The target was shikimate kinase.

Target sequence: MKIFLLGFMGAGKSYWGKQLADVWDLPFYDLDDVIVEAEEMAISDIFATKGEDYFREKESMLLRELSKQDKFLISCGGGTPCFEDNMDFMNERGITIWINPSVPTMVERLSRKKAKRPLIQDLDDEELAVFVERKLAERLPFYQQSKHIIASDDISLETFTKNIDHA

Starting minibinder sequence: SKKEAIRRIADSPINLELDSDVDGESVERAIRYQLAEVGLDVSDPRNVERLFAIMRGINLGRDVEAELDAILAE

Here is the predicted structure of the unmutated complex.
């Protein structure tokens, strides 16, 4: 079983990814953590010294390298599907699952993390909702190519099992 | 174009996608690095603040064309 979890910041990709990987007996990878380990620096430092183009090349390379294994569950970054033909690659190699809770749910989670993000730190919840809606709309052409879409705030392990078994 | 680059930087994953282990100073440096990479002047803190204000407006869907024209004409 080869699984890719996709979704916007605050969707719960790594939280559910770890639990599903344990239940399904799959090696779990958080793609951002794999990049940090390979580059031996934090993502913020990669951007500050090498830039986004470098990051996207490494992201794509490591995604493909991990995907050579016989089984895995990979939690992808929110932007991963949008670059380097990664969405087509993932759909050819395994099962793509878009975790898409409601905008209010993602806003609540994002508001807890905005303080260290200079471009959103001063946004109130109403402005964060506008921001999230706009970013989701930009990423929709990629996310909607997922084989499975979980659009719920009441997600459980059973939600994932039912979605995949009906494919 | 520099306008397209500024819009892309406003969407930067360092600002939007990283759930953990973010240091605000490192995020700001990463944004400045990206702006400098496309030929924008980041040596003047007032110019950096203007660029940040423009990018915040972009993220909210505001019309920033006049501000973009002004800063790029300098």

Every structure and binding outcome here came from computation, not from experiment.

The first step combined Ile14→Glu and Arg62→His in the binder and left predicted binding about the same. Ile14 had rested against the target's Ile43, Ser44 and Phe47, and Arg62 had formed a salt bridge with target Glu127. Neither new residue kept a steady contact. Gains elsewhere, including a hydrogen bond from binder Ser12 to target Glu52, may have compensated. The starting design remained the parent, the design on which the next replacements were made.

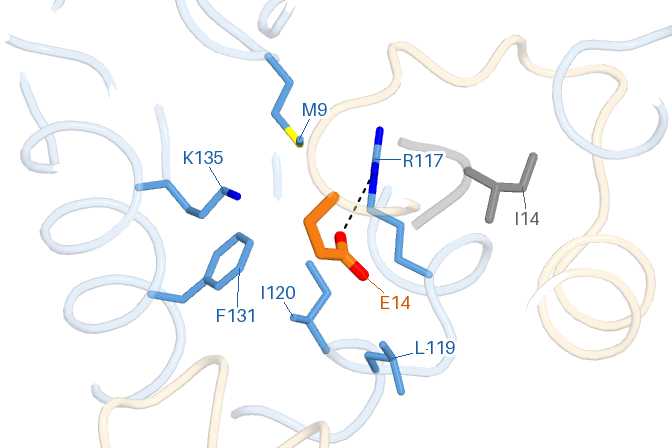
Ile14→Glu, with the old binder laid onto the new pose, the old side chain in gray, the new one in orange, and target residues including Leu119, Phe131 and Lys135 in blue. Throughout, dashed lines are the polar contacts of just the one model drawn; the description keeps to bonds found in a majority of the models.

Glu28→Met, in the binder's second helix, gave neither a better nor a poorer predicted binder. The glutamate had only grazed target Pro118, whereas methionine settled against its nonpolar ring. The pose also shifted, trading some contacts for others, and the replacement was not kept.

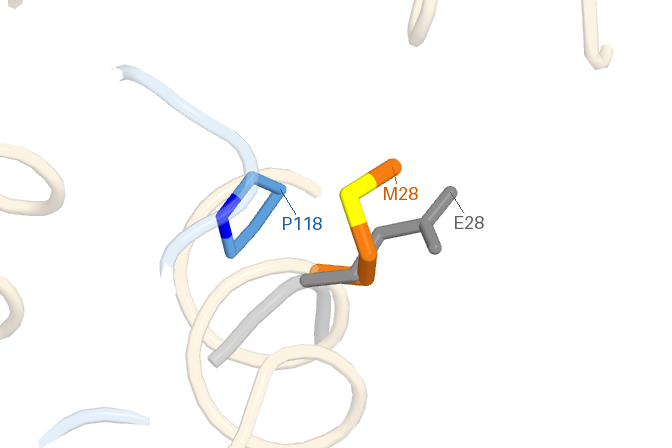
Glu28→Met beside target Pro118.

With Arg8→Asn and Glu17→Thr in the first helix, predicted binding was again level with the parent's. Arg8 had been marginal to the interface, but Glu17 had formed salt bridges with the target's Arg56 and Arg139. Threonine gave these up and leaned on target Arg117 in a shifted pose. A new salt bridge between binder Asp11 and target Arg134 may have offset the loss. The parent stayed.

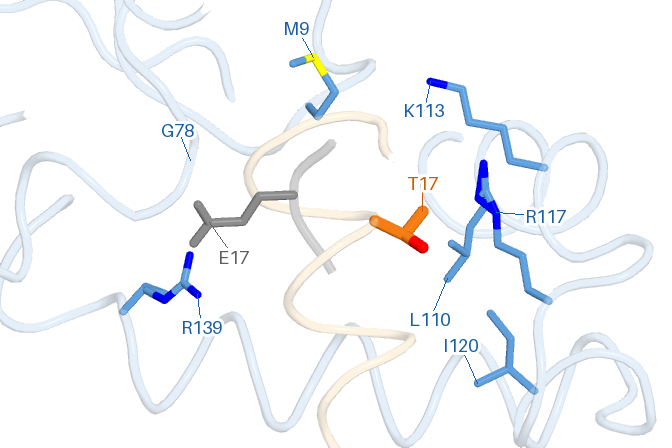
Glu17→Thr among target residues including Gly78, Arg117 and Arg139.

Asn15→Ile and Glu37→Thr produced a comparable predicted binder and were not carried forward. In the first helix, isoleucine lay against target Leu119 as asparagine had, and added a backbone hydrogen bond to target Arg117. In the second helix, binder position 37 lost only a glancing contact with the target's Lys50 and Gly51.

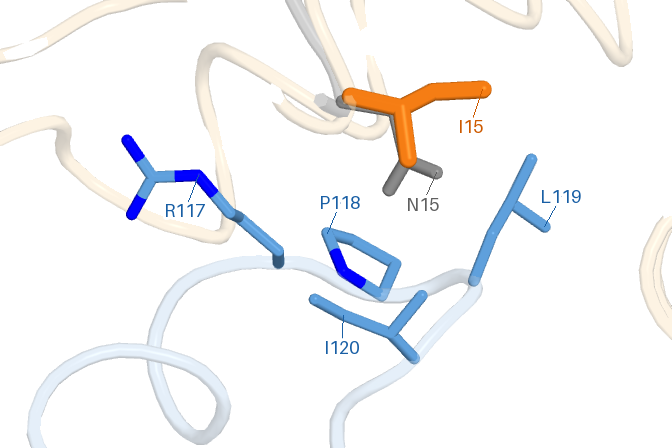
Asn15→Ile with the target's Arg117, Pro118, Leu119 and Ile120.

Ile31→Arg and Arg56→Glu, in the binder's second and third helices, made a poorer predicted binder. Both original residues had pressed against target Leu119, and binder Arg56 had also hydrogen-bonded to the backbone of target Pro118. The variant could not be placed reliably on the target, so its contacts were unknown. Disturbed packing around this nonpolar loop was a plausible cause, though neither replacement could be singled out. Both were dropped.

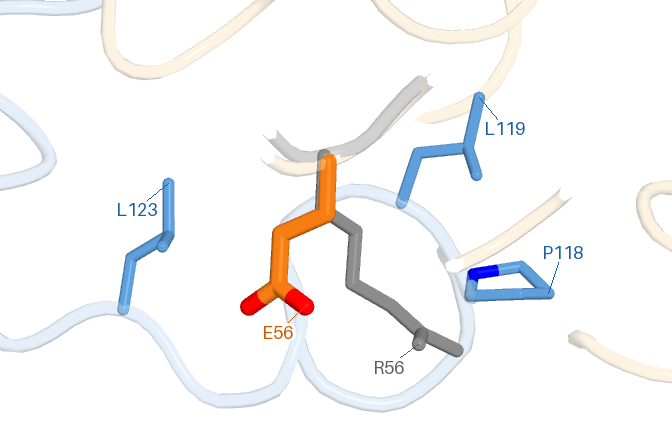
Binder Arg56→Glu, with the variant laid onto the parent's pose, near the target's Pro118, Leu119 and Leu123.

Ile58→Glu, in the third helix, made little difference to predicted binding. Isoleucine had just brushed target Arg134, and in a shifted pose the glutamate made a backbone hydrogen bond to it. The opposite charges formed no salt bridge, and the parent was retained.

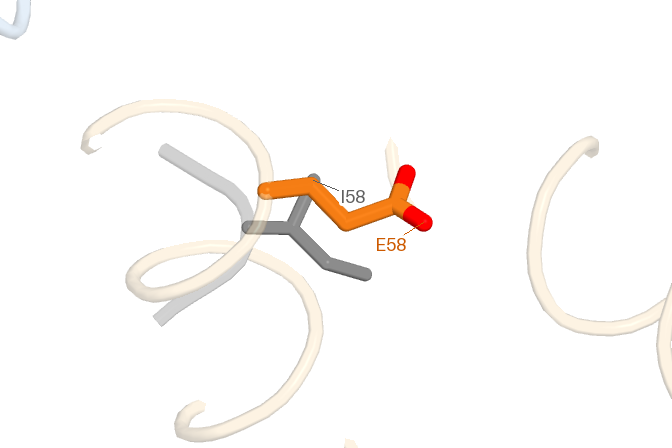
Ile58→Glu, with no target residue close enough to be drawn.

The step pairing Arg8→Gln with Val27→Trp yielded about as good a predicted binder as the parent. In the second helix, tryptophan kept valine's contact with target Pro118 and also reached target Ser44, while the glutamine found no steady partner. Meanwhile, binder Asp19 lost its salt bridge to target Lys113. Gains and losses seemed to cancel, and the pair was set aside.

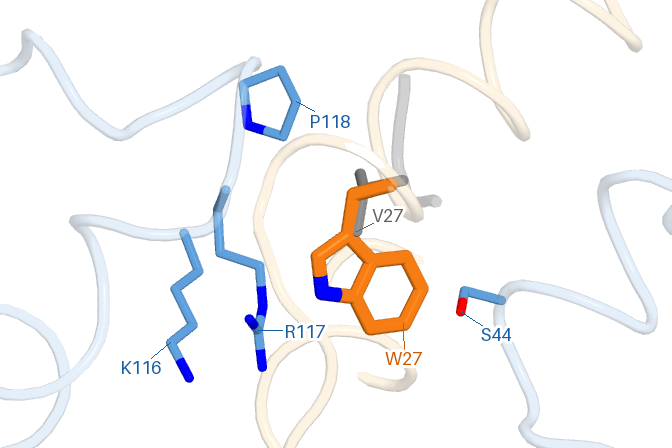
Val27→Trp with the target's Ser44, Lys116, Arg117 and Pro118.

Ser20→His together with Glu37→Arg gave a better predicted binder. Ser20, in the loop after the first helix, had made no lasting contact. Histidine hydrogen-bonded to target Asp32, nestled against target Ile43 and Phe55, and made a backbone hydrogen bond to target Arg117. A flat ring bearing polar nitrogens seemed well suited to a site where an acid adjoined nonpolar side chains. Binder Arg37 had no steady partner, but the replacements were not tested separately, so the gain belonged to the pair.

This design became the parent, and its shifted pose gave the first helix different partners. Binder Ile14 now met target Leu119, binder Glu17 lay along the target loop from Arg117 to Ile120, and binder Leu18 faced target Phe131 and Lys135.

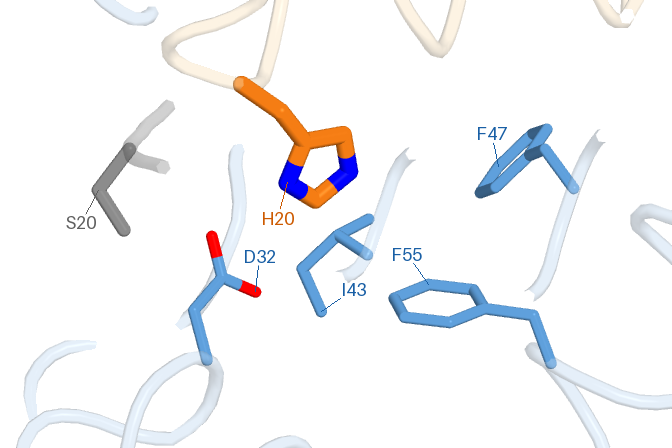
Ser20→His, with the old binder laid onto the new pose, among the target's Asp32, Ile43, Phe47 and Phe55.

Asp11→Glu and Leu18→Asp, both in the first helix, resulted in a poorer predicted binder. The salt bridge from Asp11 to target Lys135 dwindled to a faint contact. Position 18 left target Phe131 and Lys135 as the pose moved, and the new aspartate ended up by target Ile43 and close to target Asp32. Lost nonpolar packing, repulsion between acids and the broken salt bridge could all have contributed. Neither replacement was kept.

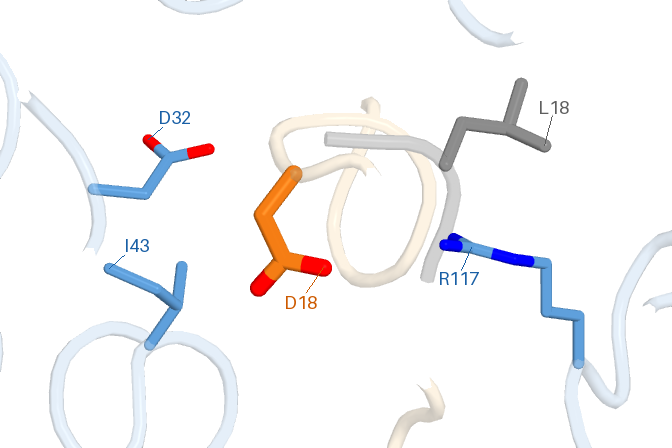
Leu18→Asp, with the old binder laid onto the new pose, near the target's Asp32, Ile43 and Arg117.

The variant carrying Glu17→His and Phe52→Leu was a poorer predicted binder than the parent. Glu17 had hydrogen-bonded to the backbone of target Leu119 and Ile120, whereas histidine left that loop and touched target Phe55. In the binder's third helix, Phe52 had covered target Pro118 and Leu119, but the smaller leucine reached only Pro118. Both replacements thinned the contact with the same loop, which probably explained the decline, and both were discarded.

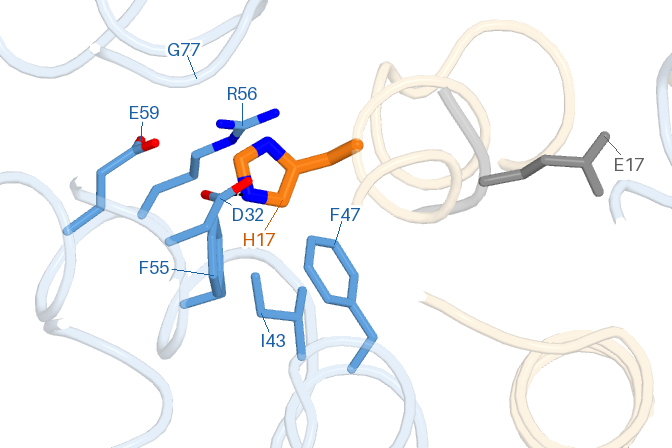
Glu17→His, with the old binder laid onto the new pose, among target residues including Asp32, Ile43 and Phe55.

Asn59→Val, alone in the third helix, made a better predicted binder. Both side chains sat against target Phe131, but nonpolar valine likely suited the aromatic ring better than a polar amide did. Next door, binder Leu60 gained contact with target Leu123. The improvement came even though binder Asp11 lost its salt bridge to target Lys135, and this design became the parent.

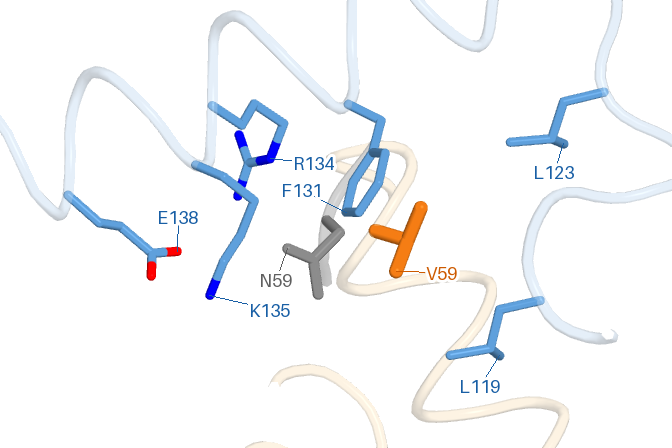
Asn59→Val with target residues including Leu123, Phe131 and Arg134.

Ile14→Leu gave a far poorer predicted binder and was rejected. Isoleucine had touched target Leu119, and leucine kept that contact while adding target Phe131 and Lys135, so the contacts did not explain the drop. Glutamate had been tolerated here in the first step, but in a different parent and pose.

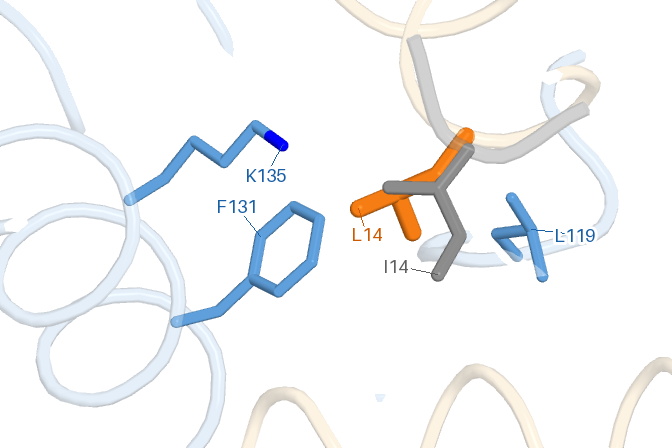
Ile14→Leu beside the target's Leu119, Phe131 and Lys135.

Combining Glu17→His with Leu18→Arg made the design a much poorer predicted binder. Histidine again let go of the target loop around Leu119, this time hydrogen-bonding to target Asp32. Arginine exchanged leucine's packing against target Phe8, Phe131 and Lys135 for a salt bridge with target Asp33. As the pose shifted, binder Asp19 lost its salt bridge to target Arg139, and binder His20 lost its hydrogen bond to target Asp32. The new polar contacts apparently could not repay these losses, and the parent stood.

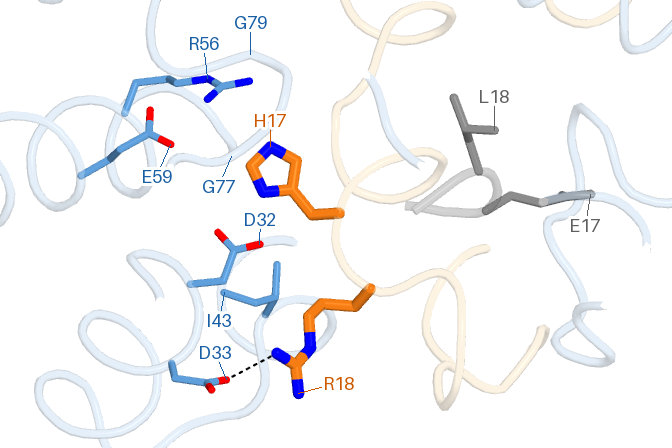
Glu17→His and Leu18→Arg, with the old binder laid onto the new pose, near target residues including Asp32, Asp33 and Ile43.

Asn15→Leu led to a far poorer predicted binder. In this parent, the asparagine hydrogen-bonded to the target's Glu52 and Lys135. Leucine's side chain could not do so, and it merely skimmed target Arg117 in an altered pose. Isoleucine had probably been tolerated earlier because position 15 then faced nonpolar target Leu119 and had no such bonds to lose. Asparagine stayed.

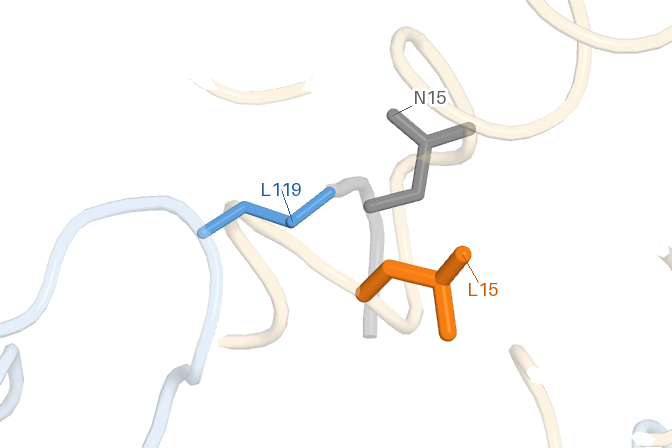
Asn15→Leu, with the old binder laid onto the new pose, near target Leu119.

Pro13→Leu and Leu51→Met, in the first and third helices, produced a better predicted binder, and both were kept. Neither position had a steady target contact in the parent or the variant, so any effect was presumably indirect. Removing a proline can make a helix more regular, although this step could not separate that from the methionine's effect. Elsewhere, binder Asn15 gained a hydrogen bond to target Arg139 and binder His20 reached target Phe47, while binder Tyr33 lost touch with target Lys50.

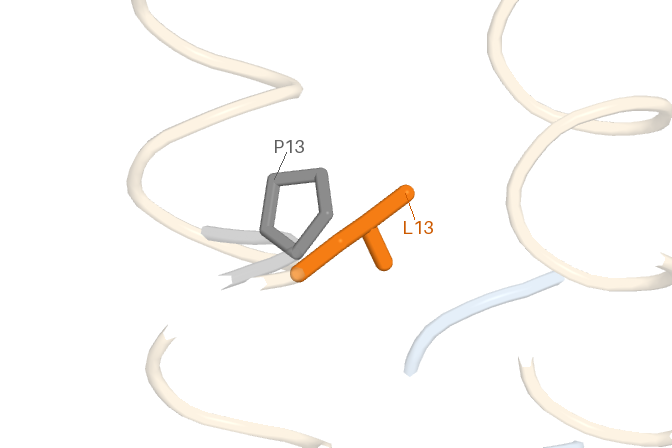
Pro13→Leu, with no target residue near enough to be shown.

That design was the best overall and a far better predicted binder than the start, with a confidently modelled interface. It carried Pro13→Leu, Ser20→His, Glu37→Arg, Leu51→Met and Asn59→Val.

Final sequence: SKKEAIRRIADSLINLELDHDVDGESVERAIRYQLARVGLDVSDPRNVERMFAIMRGIVLGRDVEAELDAILAE

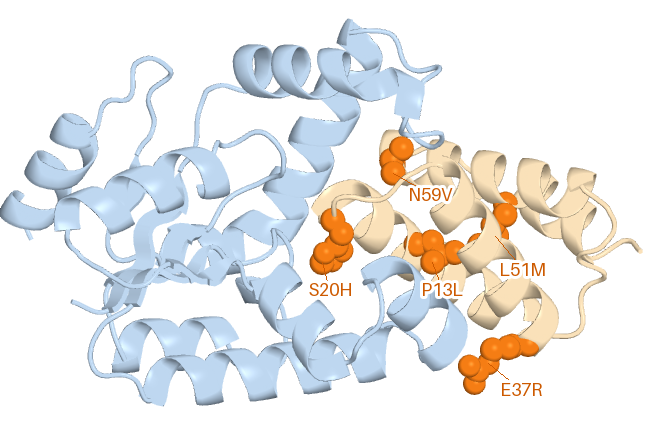
The whole final complex, with the target in pale blue, the binder in pale orange and the side chains that differ from the start as orange spheres.

Against this target, the predictions favored an interface centered on binder positions 14 to 20, with nonpolar and polar side chains interleaved. On the nonpolar side, binder Ile14 met target Leu119, binder Leu16 met target Ile43 and Phe47, and binder Leu18 met target Phe8, Met9 and Phe131. The favored polar groups were an amide at 15 for target Glu52, Lys135 and Arg139, a glutamate at 17 for the backbone of target Leu119, and an aspartate at 19 for target Arg139. Histidine at 20, introduced alongside Arg37, linked target Asp32 with the nearby nonpolar patch.

From the third helix, the preferred models used binder Phe52, Met55 and Arg56 to cover target Pro118 and Leu119, and a small nonpolar residue at 59 against target Phe131. Binder Arg29 and Arg62 added salt bridges to target Asp45 and Glu127, respectively. In the later pose, the predictions disfavored leucine at 14 or 15, as well as paired replacements that included histidine at 17 or a charge at 18. They also argued against stripping away the binder's packing around target Leu119.